Substitutions in a minibinder against a Eubacteriales polyketide cyclase

The target was a polyketide cyclase from Eubacteriales: MESMQKEIAKAFLQGVVTDKVREVYDLYTLPDFKHHNGFFSGDRESLLQGMIQSNEMFPNKKLTIKLAVAESPYVTVFSHVQITEGKEAAVVHIYRFKGEKIAEMWDISQEVSKDSPNKNGVF

The starting minibinder was: SNLTSKEEYEKLNREADEFVKYYIDKGLSVEEIVEKVVEKAEKEGSSEILFYFLHAVAKLIGGENVSQDALELIADHVLGMAV

Computed backbone of the complex, before any changes:
Amino acid sequence: MESMQKEIAKAFLQGVVTDKVREVYDLYTLPDFKHHNGFFSGDRESLLQGMIQSNEMFPNKKLTIKLAVAESPYVTVFSHVQITEGKEAAVVHIYRFKGEKIAEMWDISQEVSKDSPNKNGVF
Amino acid sequence: SNLTSKEEYEKLNREADEFVKYYIDKGLSVEEIVEKVVEKAEKEGSSEILFYFLHAVAKLIGGENVSQDALELIADHVLGMAV
């Protein structure tokens, strides 16, 4: 179950940054899916529309998964997002599953600064 | 599906388009229109207004050929919001 949930979370996340965003959203999320993204209303449709618009604004955006860990029913995914040539983010997504469907999501992001004193970087 | 939320979202997009078109017709630059969007979002306390209205700016000013300078300006405001 954990291995399957981890692979589903990774497939969902890779899919939502592409033109298949509605497809993977409908395939992998429950009808009562809720999220805790603090920039949008917590309903299913608000975040979906936000992701569609983000893909339209930044069609060359690239997401790279750096780390994924699972302890059922939770999967945590740590990712690098190159939004534009000059703008990058580190993003953590946490998914709660019911079986093979996503029931709930949290995300936290921060800008990747080029001037950070941390020689290890963000990743 | 959530058809009521979808209809509310479509209304918000129409409002965003109308808002941005108004300032385009006034001859404002992309930078000035972004400032108007930020001001509106601050007045209403809404990050959704910020995000969706900046999407309207990108769509209506740039179309398929949105300049990199405009994209970087918009990205400064919405970095990581909906990945």

All structures and binding effects described here were computed, and none was measured.

The first variant, E72Q with V78T, was predicted to bind about as well as the starting sequence, which remained the working design. Q72 kept the hydrogen bond to target T84 but lost contact with target G86, and T78 only grazed target F58, against which valine had packed.

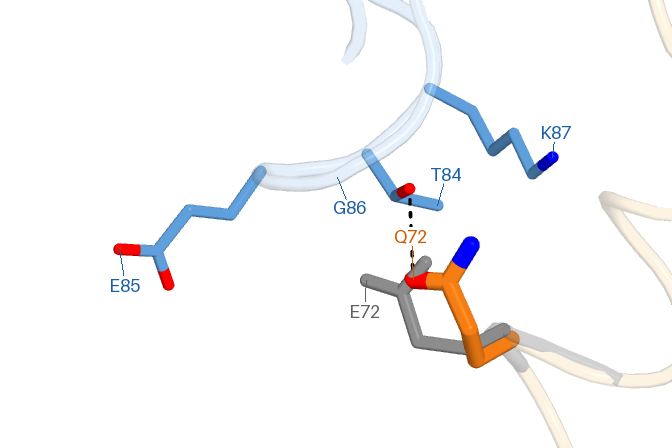
E72Q near target T84, E85, G86 and K87, with the old side chain gray, the new one orange and target residues blue. Dashes in these pictures mark polar contacts in a single prediction; the text counts only contacts that most of the models share.

For predicted binding, V83I was inconsequential, and it was not kept. The binder's last residue still lay against target V81 and exchanged target V91 for H93, apparently an even trade along the target's strands.

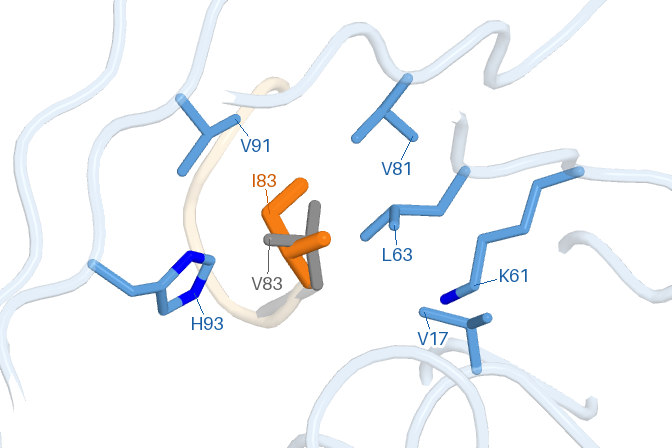
V83I among target V81, V91 and H93.

The N13I and H55R variant brought no predicted gain or loss and was set aside. In helix 1, I13 gave up a hydrogen bond to target Q53. In helix 3, R55 formed one to that residue and replaced histidine's hydrogen bond to target E56 with a salt bridge, so the changes may have offset each other.

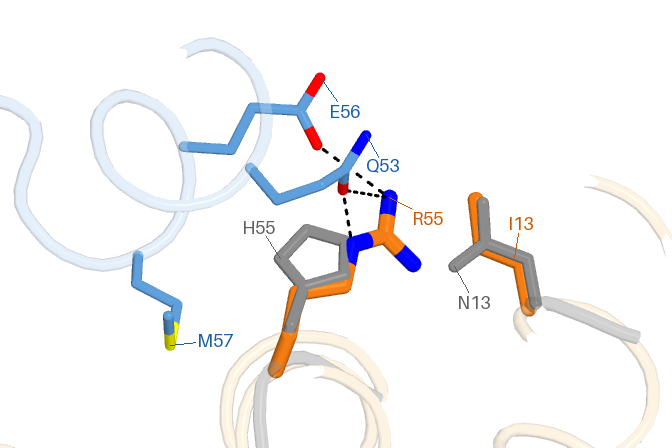
H55R and N13I with target Q53, E56 and M57.

As far as predicted binding went, A58V was highly beneficial and entered the working design. Alanine in helix 3 had scarcely reached target M57, whereas valine packed against it, probably burying more of that nonpolar side chain. Binder L71 also gained contact with target T84.

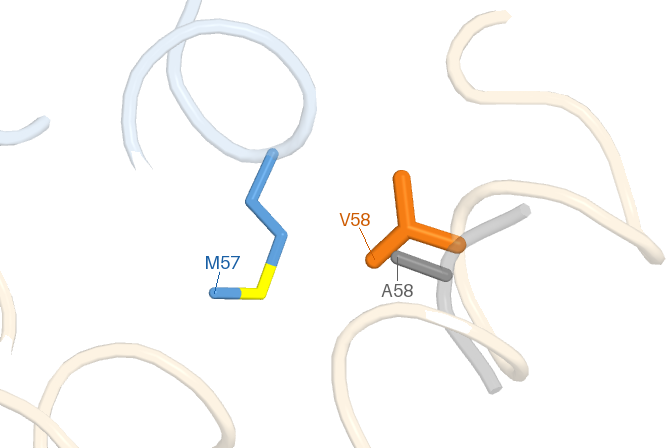
A58V beside target M57.

Next to the working design, the Y9L and I74W variant was predicted to bind far worse. L9 kept tyrosine's contact with target Q49 and added target E45, while W74 only brushed target F58. Binder L71 and E72 lost packing against target T84 and G86, respectively. The bulky tryptophan may have disturbed helix 4, but neither substitution was tested alone.

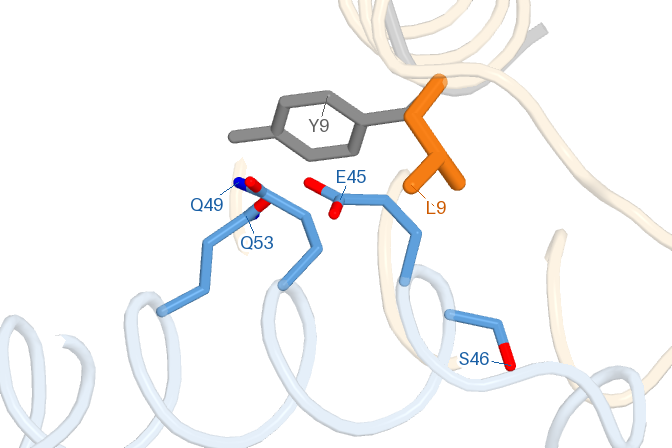
Y9L with target E45, S46, Q49 and Q53.

For modelled binding, L54V with L79M made little difference, and neither was retained. V54 in helix 3 made firmer contact with target M57. In the binder's tail, M79 stayed against target I83 and E111 while exchanging target A89 for K87.

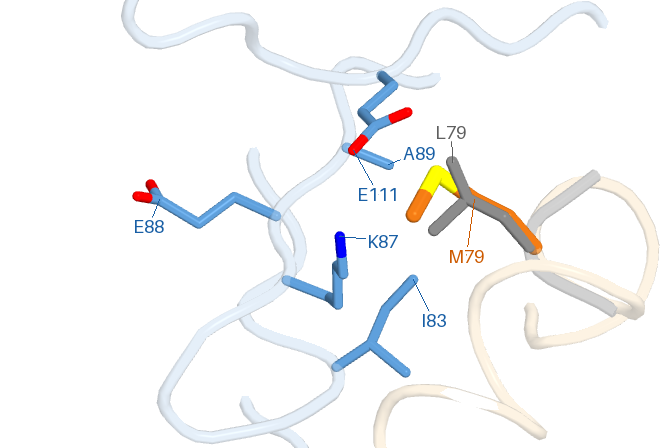
L79M near target I83, K87, A89 and E111.

The E48M and V83I variant was a keeper, with better predicted binding. In helix 3, glutamate had packed against target F40 and hydrogen-bonded to the target S41 backbone, whereas methionine only skimmed target F39. Binder I83 again traded target V91 for H93. Binder A82 gained a backbone hydrogen bond to target K61 and contact with target I83, and binder H55 bonded to target Q53. The earlier neutral result for V83I hinted at a role for E48M, although that comparison predated A58V.

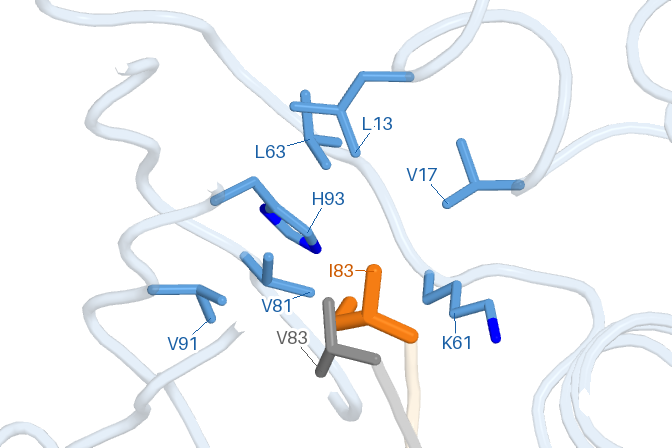
V83I with target K61, V81, V91 and H93.

In terms of predicted binding, F51A with A75I was severely detrimental. F51 in helix 3 had spanned target F40, G50, Q53, S54 and M57, and alanine reached only the first of these. I75 in helix 4 added contact with target I83. Loss of the broad aromatic surface was a plausible cause, though crowding at binder position 75 could also have contributed.

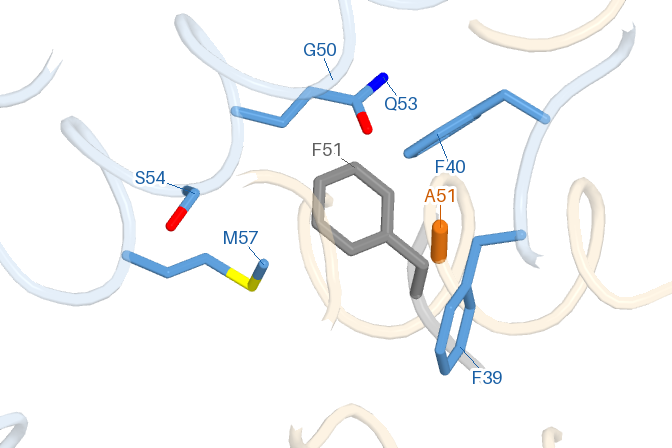
F51A facing target F40, G50, Q53, S54 and M57.

Compared with the working design, the H55M and A75T variant was expected to bind far worse. M55 still touched target M57 but lost histidine's hydrogen bonds to target Q53 and E56. T75 kept alanine's partners, target F58 and K87, while bringing a hydroxyl near the aromatic ring. Binder F51 also came away from target M57, and binder L71 from target F58. Either substitution could have been responsible.

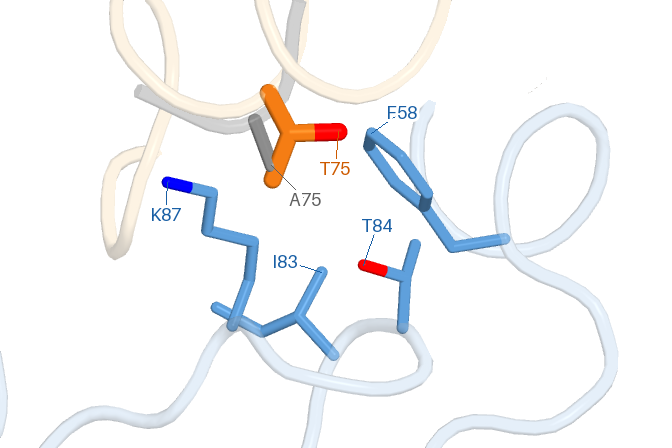
A75T near target F58, I83, T84 and K87.

For predicted binding, L71Y with M81Q was harmful. Y71 stayed against target F58 but left target T84. In the tail, Q81 hydrogen-bonded to target N37 and S109 but lost methionine's packing against target F40, and the backbone of binder A82 lost its bonds to target S54 and K61. The new polar contacts seemingly did not repay these losses.

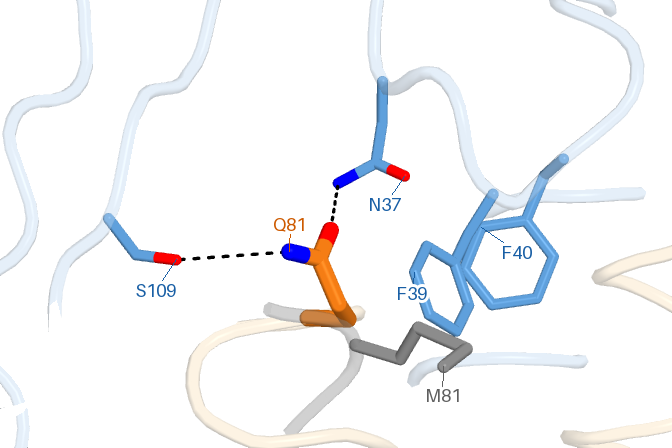
M81Q with target N37, F39, F40 and S109.

The F51Q and A75L variant was dropped, with worse predicted binding. Q51 hydrogen-bonded to target Q53 and the target G50 backbone but no longer covered target S54 and M57. L75 added contact with target I83. Once again, removal of the ring could not be separated from enlargement of binder residue 75.

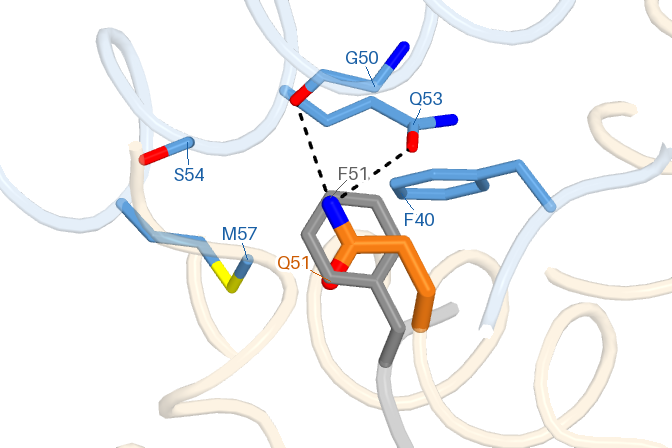
F51Q facing target F40, G50, Q53, S54 and M57.

As far as computed binding went, G80I was detrimental. Isoleucine packed against target F39, but glycine's backbone hydrogen bond to target N37 disappeared, as did the contacts of binder A82 with target K61 and I83. Glycine probably allowed a tail conformation that a branched residue could not easily adopt.

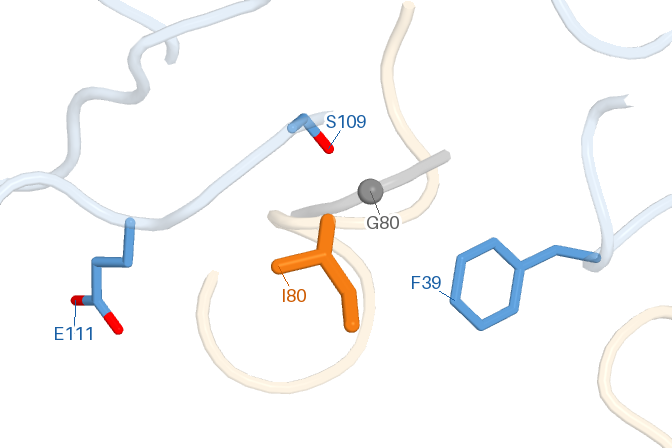
G80I near target F39, S109 and E111.

Next to the working design, the Y52V and G63R variant was predicted to bind better, and both substitutions were carried forward. V52 in helix 3 largely withdrew from target Q53, and binder Y9 now packed against and hydrogen-bonded to that residue. R63 reached from a loop to target P59, where glycine had made no steady contact, and binder K6 met target E45. These gains may have outweighed losses that included the bond from binder H55 to target Q53, but neither substitution could be credited alone.

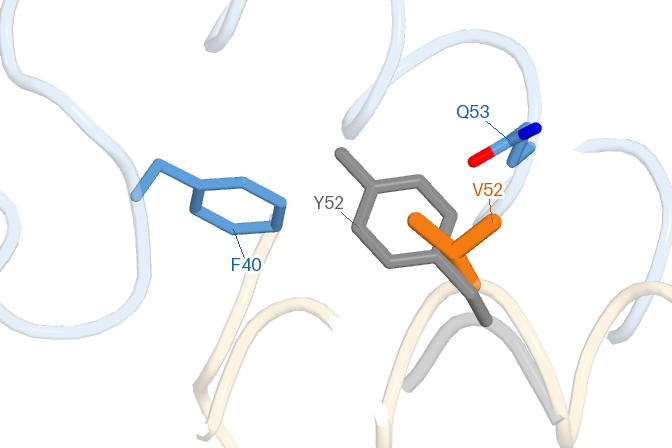
Y52V beside target F40 and Q53.

For predicted binding, E72N was inconsequential and was not adopted. The shorter, uncharged side chain kept the hydrogen bond to target T84 and touched target K87 in place of G86, suggesting that the G86 contacts were dispensable.

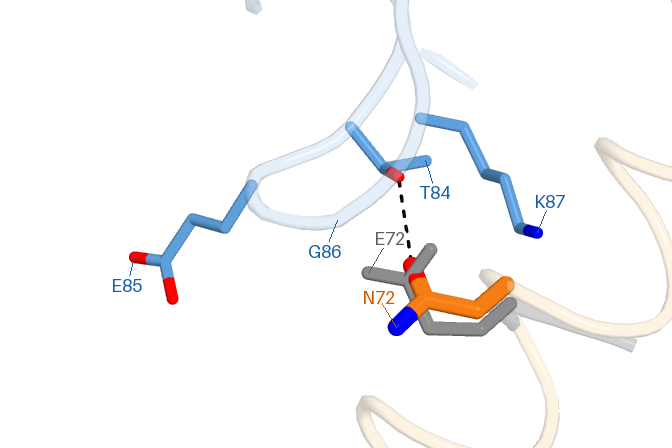
E72N along target T84, E85, G86 and K87.

The E72Q variant gave no computed gain or loss, leaving the working design unchanged. This time glutamine preserved the hydrogen bonds to both target T84 and the target G86 backbone. A negative charge therefore seemed unnecessary at this position in helix 4.

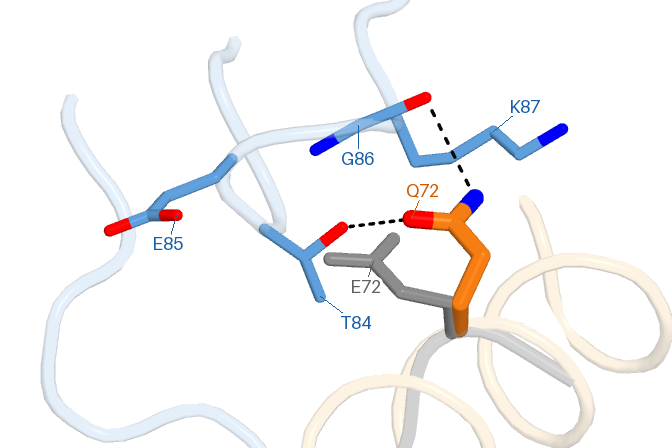
E72Q along target T84, E85, G86 and K87.

As far as predicted binding went, H55L was strongly detrimental. Leucine still packed against target Q53 and M57 but could not hydrogen-bond to target E56, and binder F51 lost contact with target M57. Together with the earlier methionine and arginine variants, this suggested that target E56 needed a polar partner here.

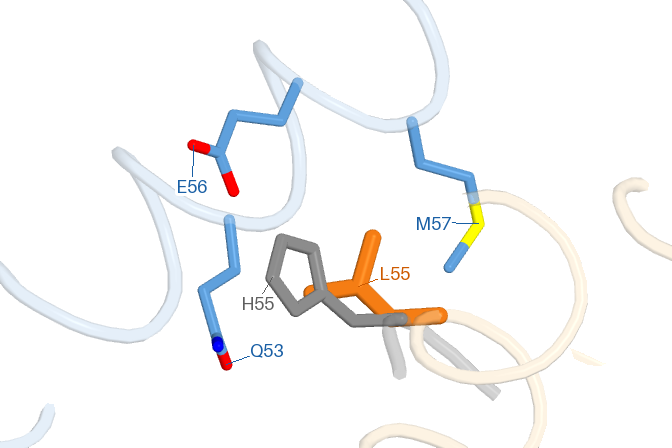
H55L with target Q53, E56 and M57.

Relative to the working design, the K6E and H55R variant was predicted to bind far worse. In helix 1, lysine had rested against target E45, and glutamate put a like charge beside it. R55 retained histidine's packing and formed a salt bridge with target E56. Because H55R had been tolerated alongside N13I, repulsion was the likelier explanation, although K6E was never isolated.

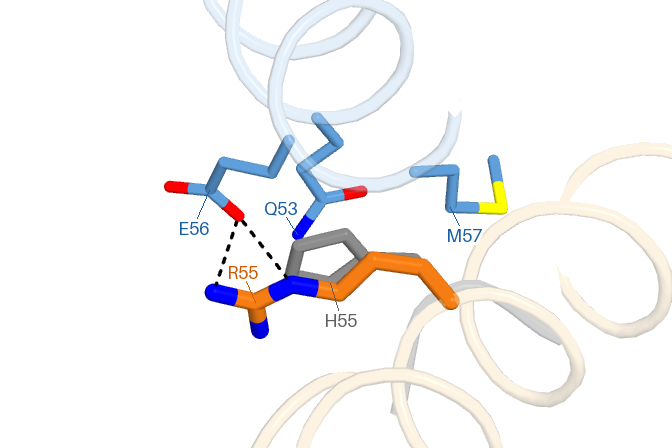
H55R with target Q53, E56 and M57.

For modelled binding, A82G was neutral, and it was not kept. Alanine had nestled against target F40, G50 and M51, with a backbone hydrogen bond to target S54. Glycine instead lay loosely near target H93, D107 and S109, implying that the tail had moved. Binder L79 gained contacts with target K87 and E88, while binder I83 lost target V91 and H93. The contacts did not explain why so much rearrangement cost so little.

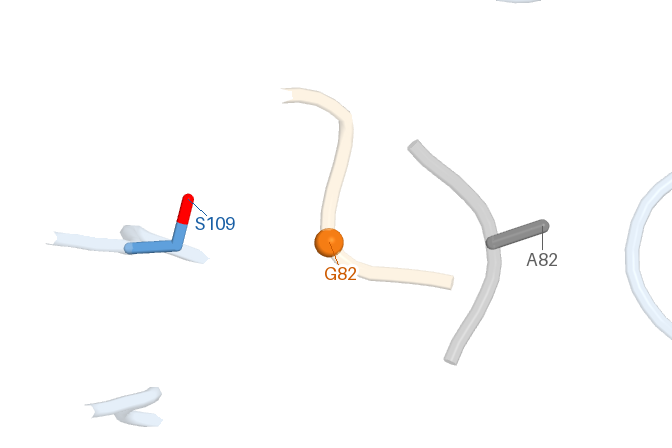
A82G near target S109, with the old binder laid onto the new pose.

The best design overall carried E48M, Y52V, A58V, G63R and V83I. It was predicted to bind far better than the start, with a confidently modelled interface. Its sequence was: SNLTSKEEYEKLNREADEFVKYYIDKGLSVEEIVEKVVEKAEKEGSSMILFVFLHAVVKLIGRENVSQDALELIADHVLGMAI

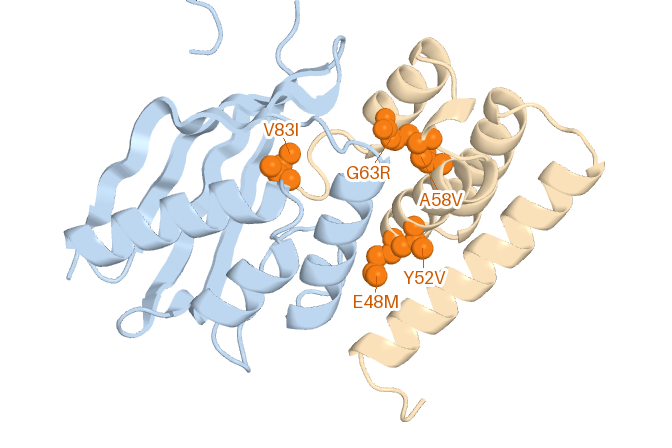
The final complex, with the target pale blue, the binder pale orange and side chains that differ from the start as orange spheres.

The predictions favored nonpolar cover over target F40, M57 and F58, bordered by polar contacts. The clearest preferences were in binder helix 3: valine over alanine at 58, against target M57, and a hydrogen-bond donor such as histidine at 55, facing target E56. Paired substitutions gave less direct support for an aromatic ring at binder position 51, a small alanine at 75, and the combinations M48 with I83 and V52 with R63. Binder position 72 accepted glutamate, glutamine or asparagine, each bonding to target T84, while the tail fared better with G80 and, less certainly, M81. The predictions argued against a nonpolar residue at binder position 55 and a branched one at 80, and more tentatively against extra bulk at 74 or 75 and an acidic residue at 6, beside target E45.